User: The target is the HicB-like antitoxin of toxin-antitoxin system domain-containing protein from the Microgenomates group.

Target sequence: MKTSILRYNVIIRKENRTFIAYVPSLGISDFGKTLEEAKRHVREAITCHIEGLIKTATEVPPPDAEEYYISYAEIPVPAGIKFAF

Starting minibinder: PPEERREAYREYREAVLERAIRRLEEGASPGFVREMLEPYEEVFKILGISLDEFLRMVEERRAAQ

A model of the two together, with the target as the first chain:
């Protein structure tokens, strides 16, 4: 049996004492008490999700590109702006 | 969906259920677990259950352990 490897990028943020791992291309997330736990949990989530898509004959999103860049931009704004939470 | 595909959806739901239970057993807040489950609402809808009903199934299965 031949296997393929699918790559999906993971973005992890910390919220209070929880690490939340988000997979943009699949729209799924998982979390953990440590960075390593969140990574393990999201790998499980990806596996579960892809297996579910295959079993239900649903299209599997293509793998992410090998080169992927995350950046930021800093925008000056007037003081006192209120944010939607 | 055809009846044979409904069984695949039930298996998918079971895999998601087990993940949710494990997170709660590990002490995760119910709010984070709910957020984790939101992407699967279409799977639940196909099976005729809501996210709230699914969360009750998680709690019931967990309490039975």
């Amino acid at each position: 049996m031949k296997t393929s490897i699918l790559r999906y990028n993971v973005i992890i943020r910390k919220e209070n004492r929880t690490f939340i791992a988000y997979v943009p291309s699949l729209g799924i997330s998982d979390f953990g008490k440590t960075l390593e736990e969140a990574k393990r949990h999201v790998r499980e989530a990806i596996t579960c999700h892809i297996e579910g898509l295959i079993k239900t004959a649903t299209e599997v999103p293509p793998p992410d590109a090998e080169e992927y860049y995350i950046s930021y931009a800093e925008i000056p704004v007037p003081a006192g702006i209120k944010f939607a939470f | 969906p055809p009846e044979e595909r409904r069984e695949a959806y039930r298996e998918y739901r079971e895999a998601v259920l087990e993940r949710a239970i494990r997170r709660l057993e590990e002490g995760a807040s119910p709010g984070f677990v709910r957020e984790m489950l939101e992407p699967y609402e279409e799977v639940f809808k196909i099976l005729g259950i809501s996210l709230d009903e699914f969360l009750r199934m998680v709690e019931e299965r967990r309490a039975a352990q």

None of these binders has been made or tested; all structures and binding effects are predictions.

Could R23N boost the binder's affinity for the target?

Model: No, it likely reduces binding. Arg23, in the binder's first helix, forms salt bridges with the target's Asp30 and Glu44, rests against Phe31 and His41, and hydrogen-bonds to His41. The mutant cannot be placed reliably, but asparagine is short and uncharged, so it probably cannot span this acidic patch.

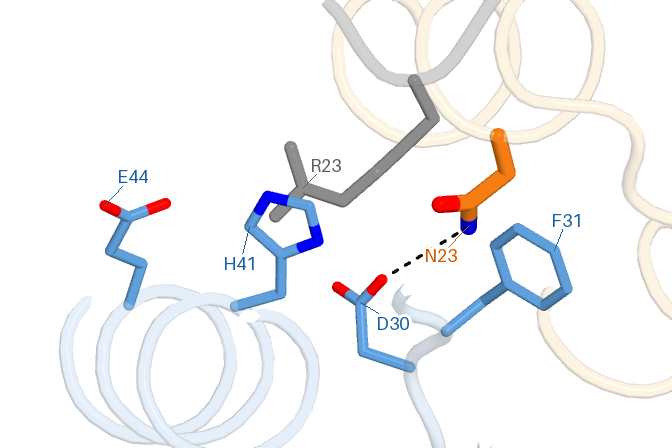
R23N is shown with the old side chain in gray, the new one in orange, and target residues Asp30, Phe31, His41 and Glu44 in blue. In every panel, a dashed line is a polar contact in that particular model; some don't hold up in repeat predictions, and the text doesn't count them.

User: What's the effect of V16Y on binding?

Model: Negative, and strongly so in the prediction. Val16, in the binder's first helix, only grazes the target's Cys48. No dependable complex emerges with tyrosine, whose large, rigid ring may need more room than this position offers.

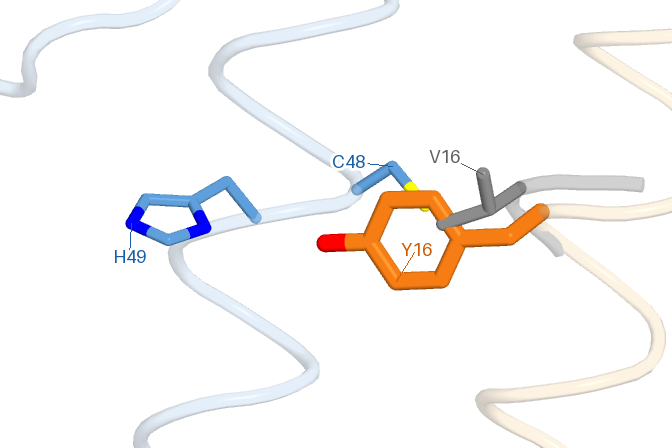
V16Y is shown with target residues Cys48 and His49.

User: Would F32K compromise the binder's hold on the target?

Model: Unlikely; the hold is predicted to tighten. Phe32, in the binder's second helix, lies against the target's Thr18, Ile20 and Phe31. Lysine gives up Thr18 but still packs against Ile20 and Phe31, and it adds a salt bridge to the target's Glu15. Its hydrocarbon stem seems to replace much of the ring's packing while its charged tip finds a partner. This mutant becomes the working design, the reference for further changes.

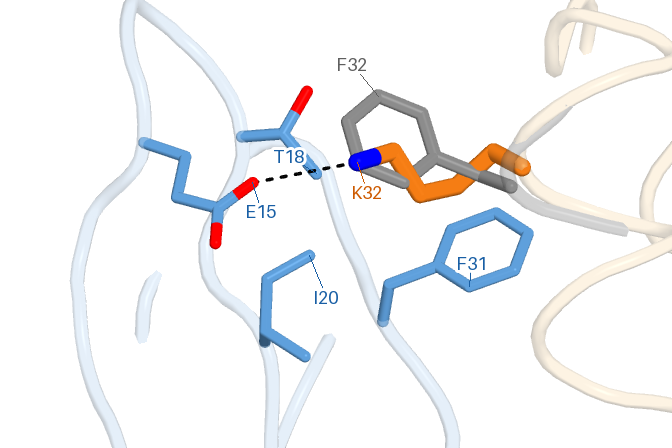
F32K is shown with target residues Glu15, Thr18, Ile20 and Phe31.

User: Is the E11P mutant an improvement over the working design?

Model: No, it's predicted to be a large step backward. Glu11, in the binder's first helix, makes a salt bridge with the target's Lys55. Proline has no charge to offer and, lacking a backbone amide hydrogen, tends to disrupt helices. Either could matter, and the mutant's placement is too uncertain to tell them apart.

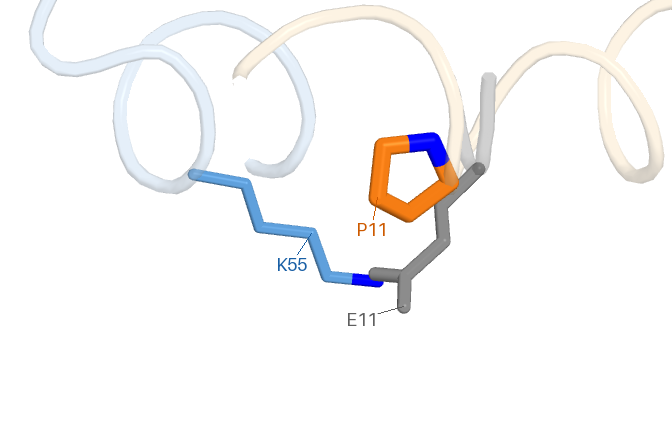
E11P is laid onto the earlier design's pose, with target residue Lys55.

User: Were the binder to carry E11R, how would it fare?

Model: Likely far worse than the working design. Arginine suits a helix, but it puts a positive charge where the binder's Glu11 pairs with the target's Lys55, and no convincing binding mode is found. Since proline and arginine both fare badly, the lost charge pairing is the simplest shared explanation.

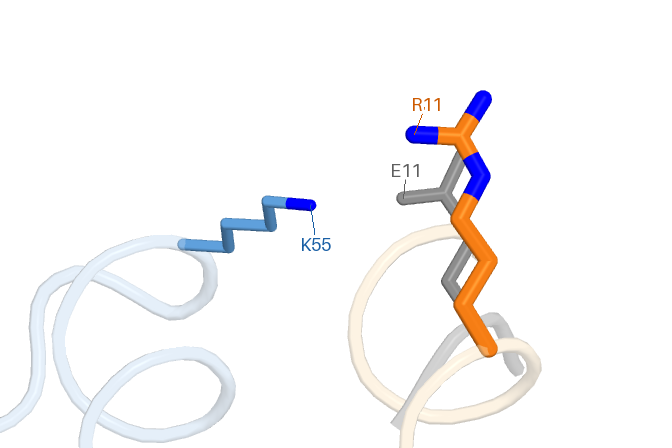
E11R is shown with target residue Lys55.

User: Does the binder bind the target better with V33W?

Model: No, much worse, according to the prediction. Val33, in the binder's second helix, makes only glancing contact with the target's Phe31. The mutant has no trustworthy pose to inspect, but tryptophan may crowd the interface or disturb the packing of the binder's own helices. A light contact need not mean spare room.

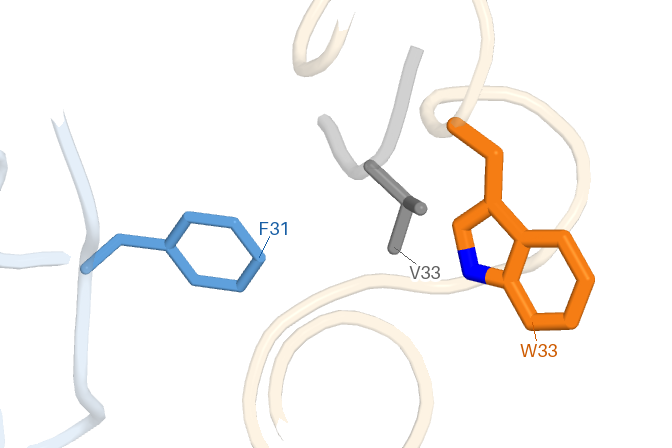
V33W is laid onto the earlier design's pose, with target residue Phe31.

User: Could M36S strengthen binding?

Model: No, it likely weakens it greatly. Met36, in the binder's second helix, lies across the target's Asp30 and Phe31. Serine touches only Phe31, and the binder's Arg23 loses its own packing against that ring. A small polar side chain probably leaves this aromatic surface poorly covered.

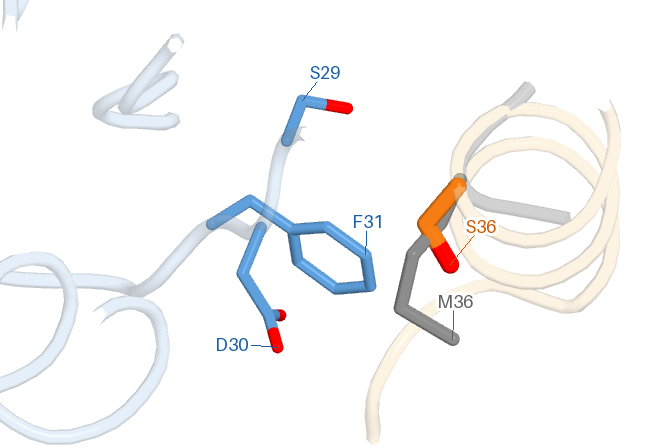
M36S is shown with target residues Ser29, Asp30 and Phe31.

User: What does M36R do to binding?

Model: Negative, with a large predicted loss. Arginine is long and could in principle pair with the target's Asp30, yet the mutant settles into no reliable arrangement. Its bulky charged end may fit badly where the binder's nonpolar Met36 meets the target's Phe31.

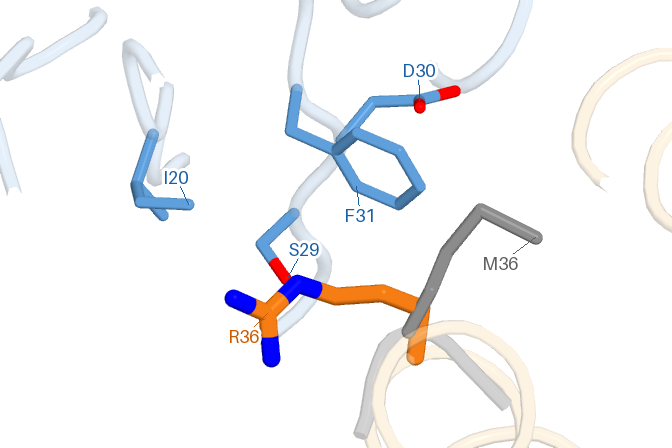
M36R is shown with target residues Ile20, Ser29, Asp30 and Phe31.

User: Would Y12F loosen the binder's hold?

Model: Unlikely; the hold is expected to tighten. Tyr12, in the binder's first helix, packs against the target's His49 and Gly52 and hydrogen-bonds to His49. Phenylalanine keeps the packing without that bond, while the binder's Tyr40 now touches His49 and hydrogen-bonds to it. Removing the hydroxyl may let Tyr40 take over as the histidine's partner. The binder's Met36 loses contact with the target's Asp30 in this model. Y12F joins F32K in the working design.

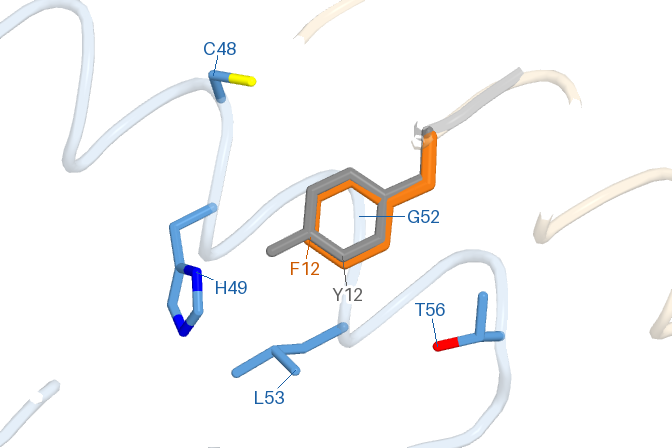
Y12F is shown with target residues Cys48, His49, Gly52, Leu53 and Thr56.

User: Is M36K an improvement over the working design?

Model: No, it's a predicted step backward. The binder's Met36 rests on the target's Phe31; lysine keeps that contact and adds packing and a salt bridge with Asp30. The binder's Arg19 also gains contacts with the target's His41 and Glu44, while the binder's Glu26 loses a hydrogen bond to His41 and moves away from the target's Glu37. These mostly favorable-looking shifts don't explain the loss. Partly burying a charge may cost more than the salt bridge returns.

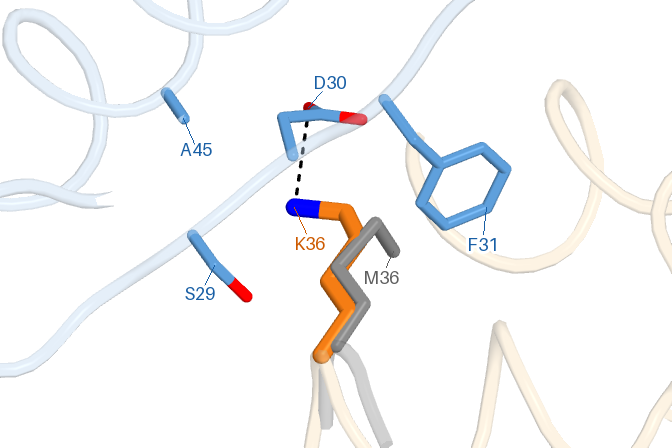
M36K is shown with target residues Ser29, Asp30, Phe31 and Ala45.

User: Were the binder to carry E26G, how would it compare?

Model: Likely on par with the working design. Glu26, at the end of the binder's first helix, hydrogen-bonds to the target's His41 but sits near the similarly charged Glu37. Glycine drops these interactions and makes a backbone hydrogen bond with the target's Lys33. Elsewhere, the binder's Arg5 reaches the target's Thr56 and Ala57, and the binder's Pro39 leaves the target's Gly27. Gains and losses seem to cancel, and the change is not kept.

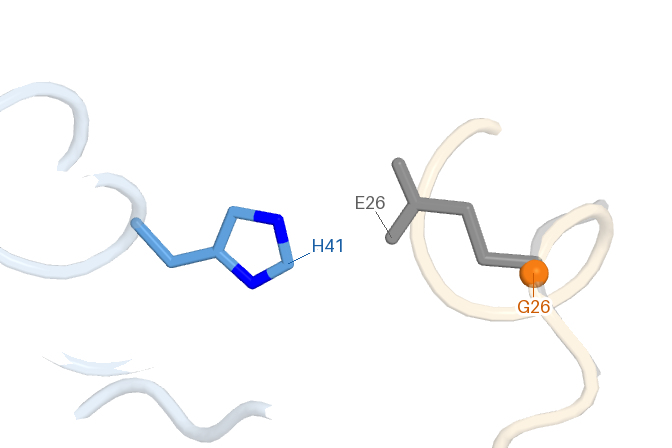
E26G is shown with target residue His41.

User: Does the binder bind better with Y40D?

Model: No, it is predicted to bind far worse. Tyr40, in a binder loop, leans on the target's His49 and hydrogen-bonds to it. Where the mutant sits is uncertain, but aspartate has neither the ring nor the reach of tyrosine and probably cannot do the same job.

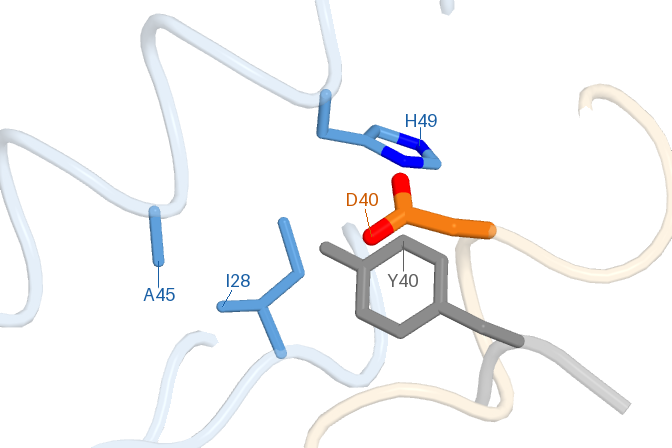
Y40D is shown with target residues Ile28, Ala45 and His49.

User: Could R23Q boost affinity?

Model: No, it likely reduces it sharply. At binder position 23, glutamine keeps the packing against the target's Phe31 but loses arginine's salt bridges to Asp30 and Glu44 and its contacts with His41. The binder's Arg22 shifts from Glu44 to Asp30 and His41, apparently without making up the difference. The binder's Glu26 and Lys32 also lose contacts with the target's His41 and Ile20, respectively. Together with R23N, this suggests that a neutral amide cannot replace arginine's charge and reach.

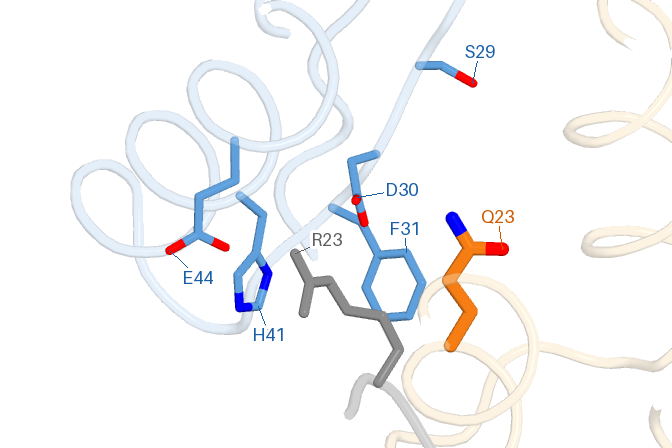
R23Q is shown with target residues Ser29, Asp30, Phe31, His41 and Glu44.

User: What's the effect of Y40F?

Model: Negative, by a wide predicted margin. Without its hydroxyl, the binder's ring neither bonds to nor touches the target's His49, and lies against Ile28 instead. The binder's Glu26 also loses its hydrogen bond to the target's His41. Since neither aspartate nor a bare ring serves here, the position seems to need tyrosine's ring and hydroxyl together.

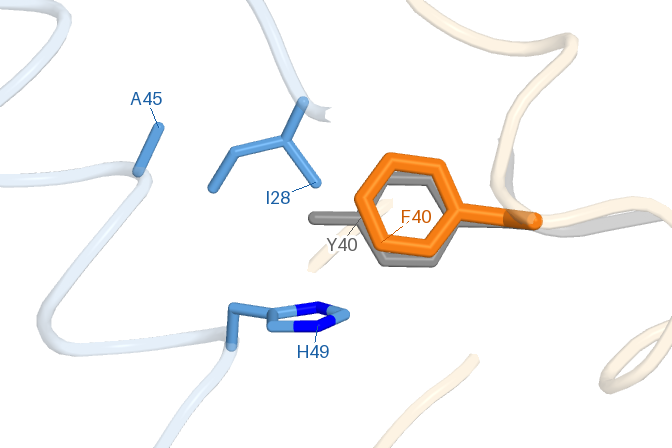
Y40F is shown with target residues Ile28, Ala45 and His49.

User: Would F12I compromise the binder's hold?

Model: Yes, likely severely. The binder's Phe12 covers the target's His49 and Gly52, whereas isoleucine reaches only Gly52. The binder's Ala8 and Arg19 lose packing against the target's Thr56 and Cys48, respectively, and the binder's Arg23 loses its salt bridge to the target's Glu44, although Arg19 gains a hydrogen bond to the backbone of the target's Ser29. A flat ring probably seats the helix over the glycine better than a branched side chain does.

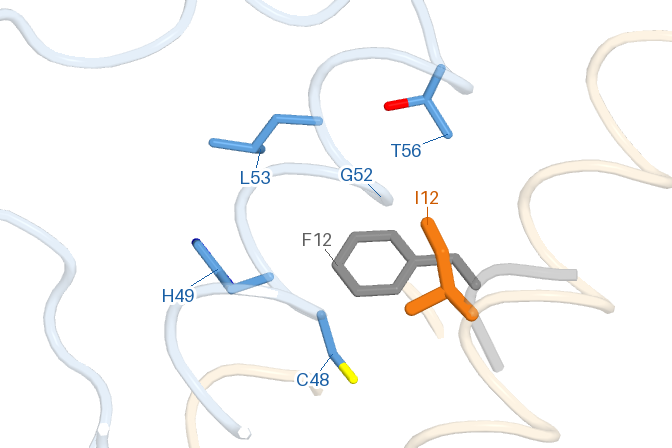
F12I is shown with target residues Cys48, His49, Gly52, Leu53 and Thr56.

User: Is the V16L mutant an improvement over the working design?

Model: Yes, a predicted improvement. Like valine, the binder's Leu16 only brushes the target's Cys48. The binder's Arg22 loses its salt bridge to the target's Glu44, and the binder's Pro39 leaves the target's Gly27, so the contacts don't account for the gain. Leucine favors helices more than valine does and may steady the first helix without tyrosine's bulk. V16L is added to the working design.

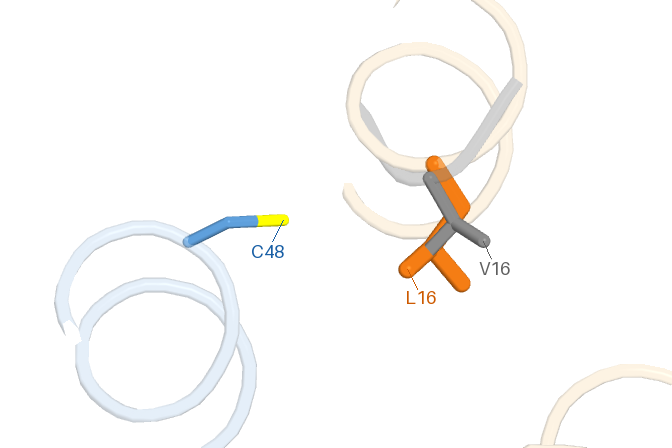
V16L is shown with target residue Cys48.

User: Were the binder to carry F12I with its Leu16 now in place, how would it fare?

Model: Likely worse than the working design. Isoleucine again keeps the contact with the target's Gly52 and loses His49, and the binder's Ala8 and Arg19 again lose packing against the target's Thr56 and Cys48. The binder's Arg22 regains its salt bridge with the target's Glu44. The penalty is smaller in this setting, but the ring still appears preferable, so Phe12 stays.

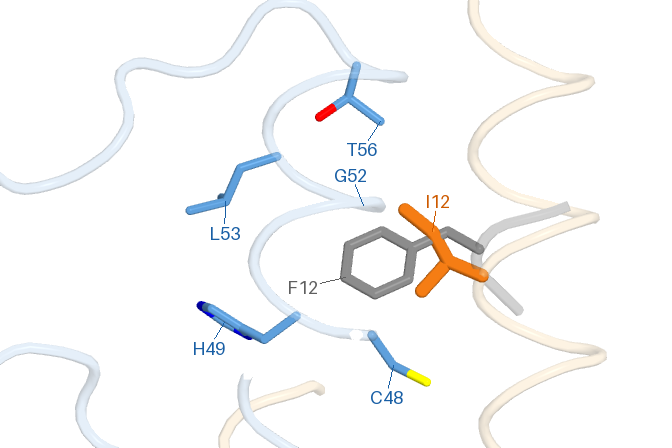
F12I is shown with target residues Cys48, His49, Gly52, Leu53 and Thr56.

User: Which design comes out best overall?

Model: The Y12F/V16L/F32K mutant, which is predicted to bind far better than the starting design and has a confidently modelled interface.

Final sequence: PPEERREAYREFREALLERAIRRLEEGASPGKVREMLEPYEEVFKILGISLDEFLRMVEERRAAQ

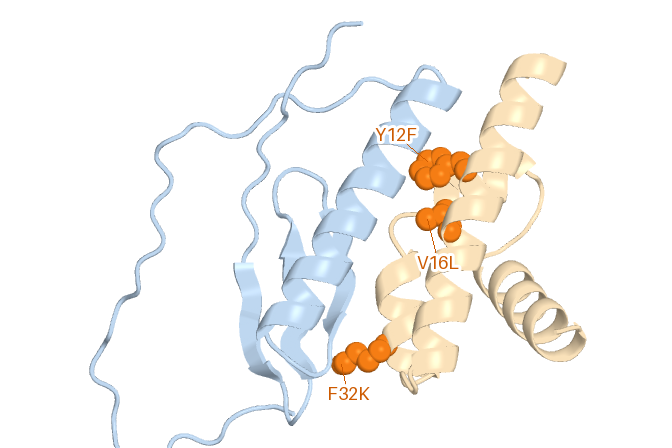
The whole final complex is shown with the target in pale blue, the binder in pale orange, and side chains that differ from the start as orange spheres.

User: What does this target want from a binder?

Model: The predictions favor well-placed complementary charges: the binder's Glu11 facing the target's Lys55, its Arg23 spanning the target's Asp30 and Glu44, and its Lys32 reaching the target's Glu15 across Ile20 and Phe31. The binder's Arg19 also pairs with Asp30, though no mutant tests it.

Around the target's His49, they favor phenylalanine at binder position 12 for flat packing and tyrosine at position 40 for packing and a hydrogen bond. Methionine at binder position 36 suits the target's Phe31, and leucine is preferred at position 16, possibly for helix stability. The binder's Glu26 appears dispensable.

On the binder, they argue against proline or a reversed charge at 11, isoleucine at 12, neutral amides at 23, large aromatics at 16 or 33, and losing tyrosine's hydroxyl at 40. At 36 they disfavor both a small polar side chain and a positive charge, even one that makes a new salt bridge.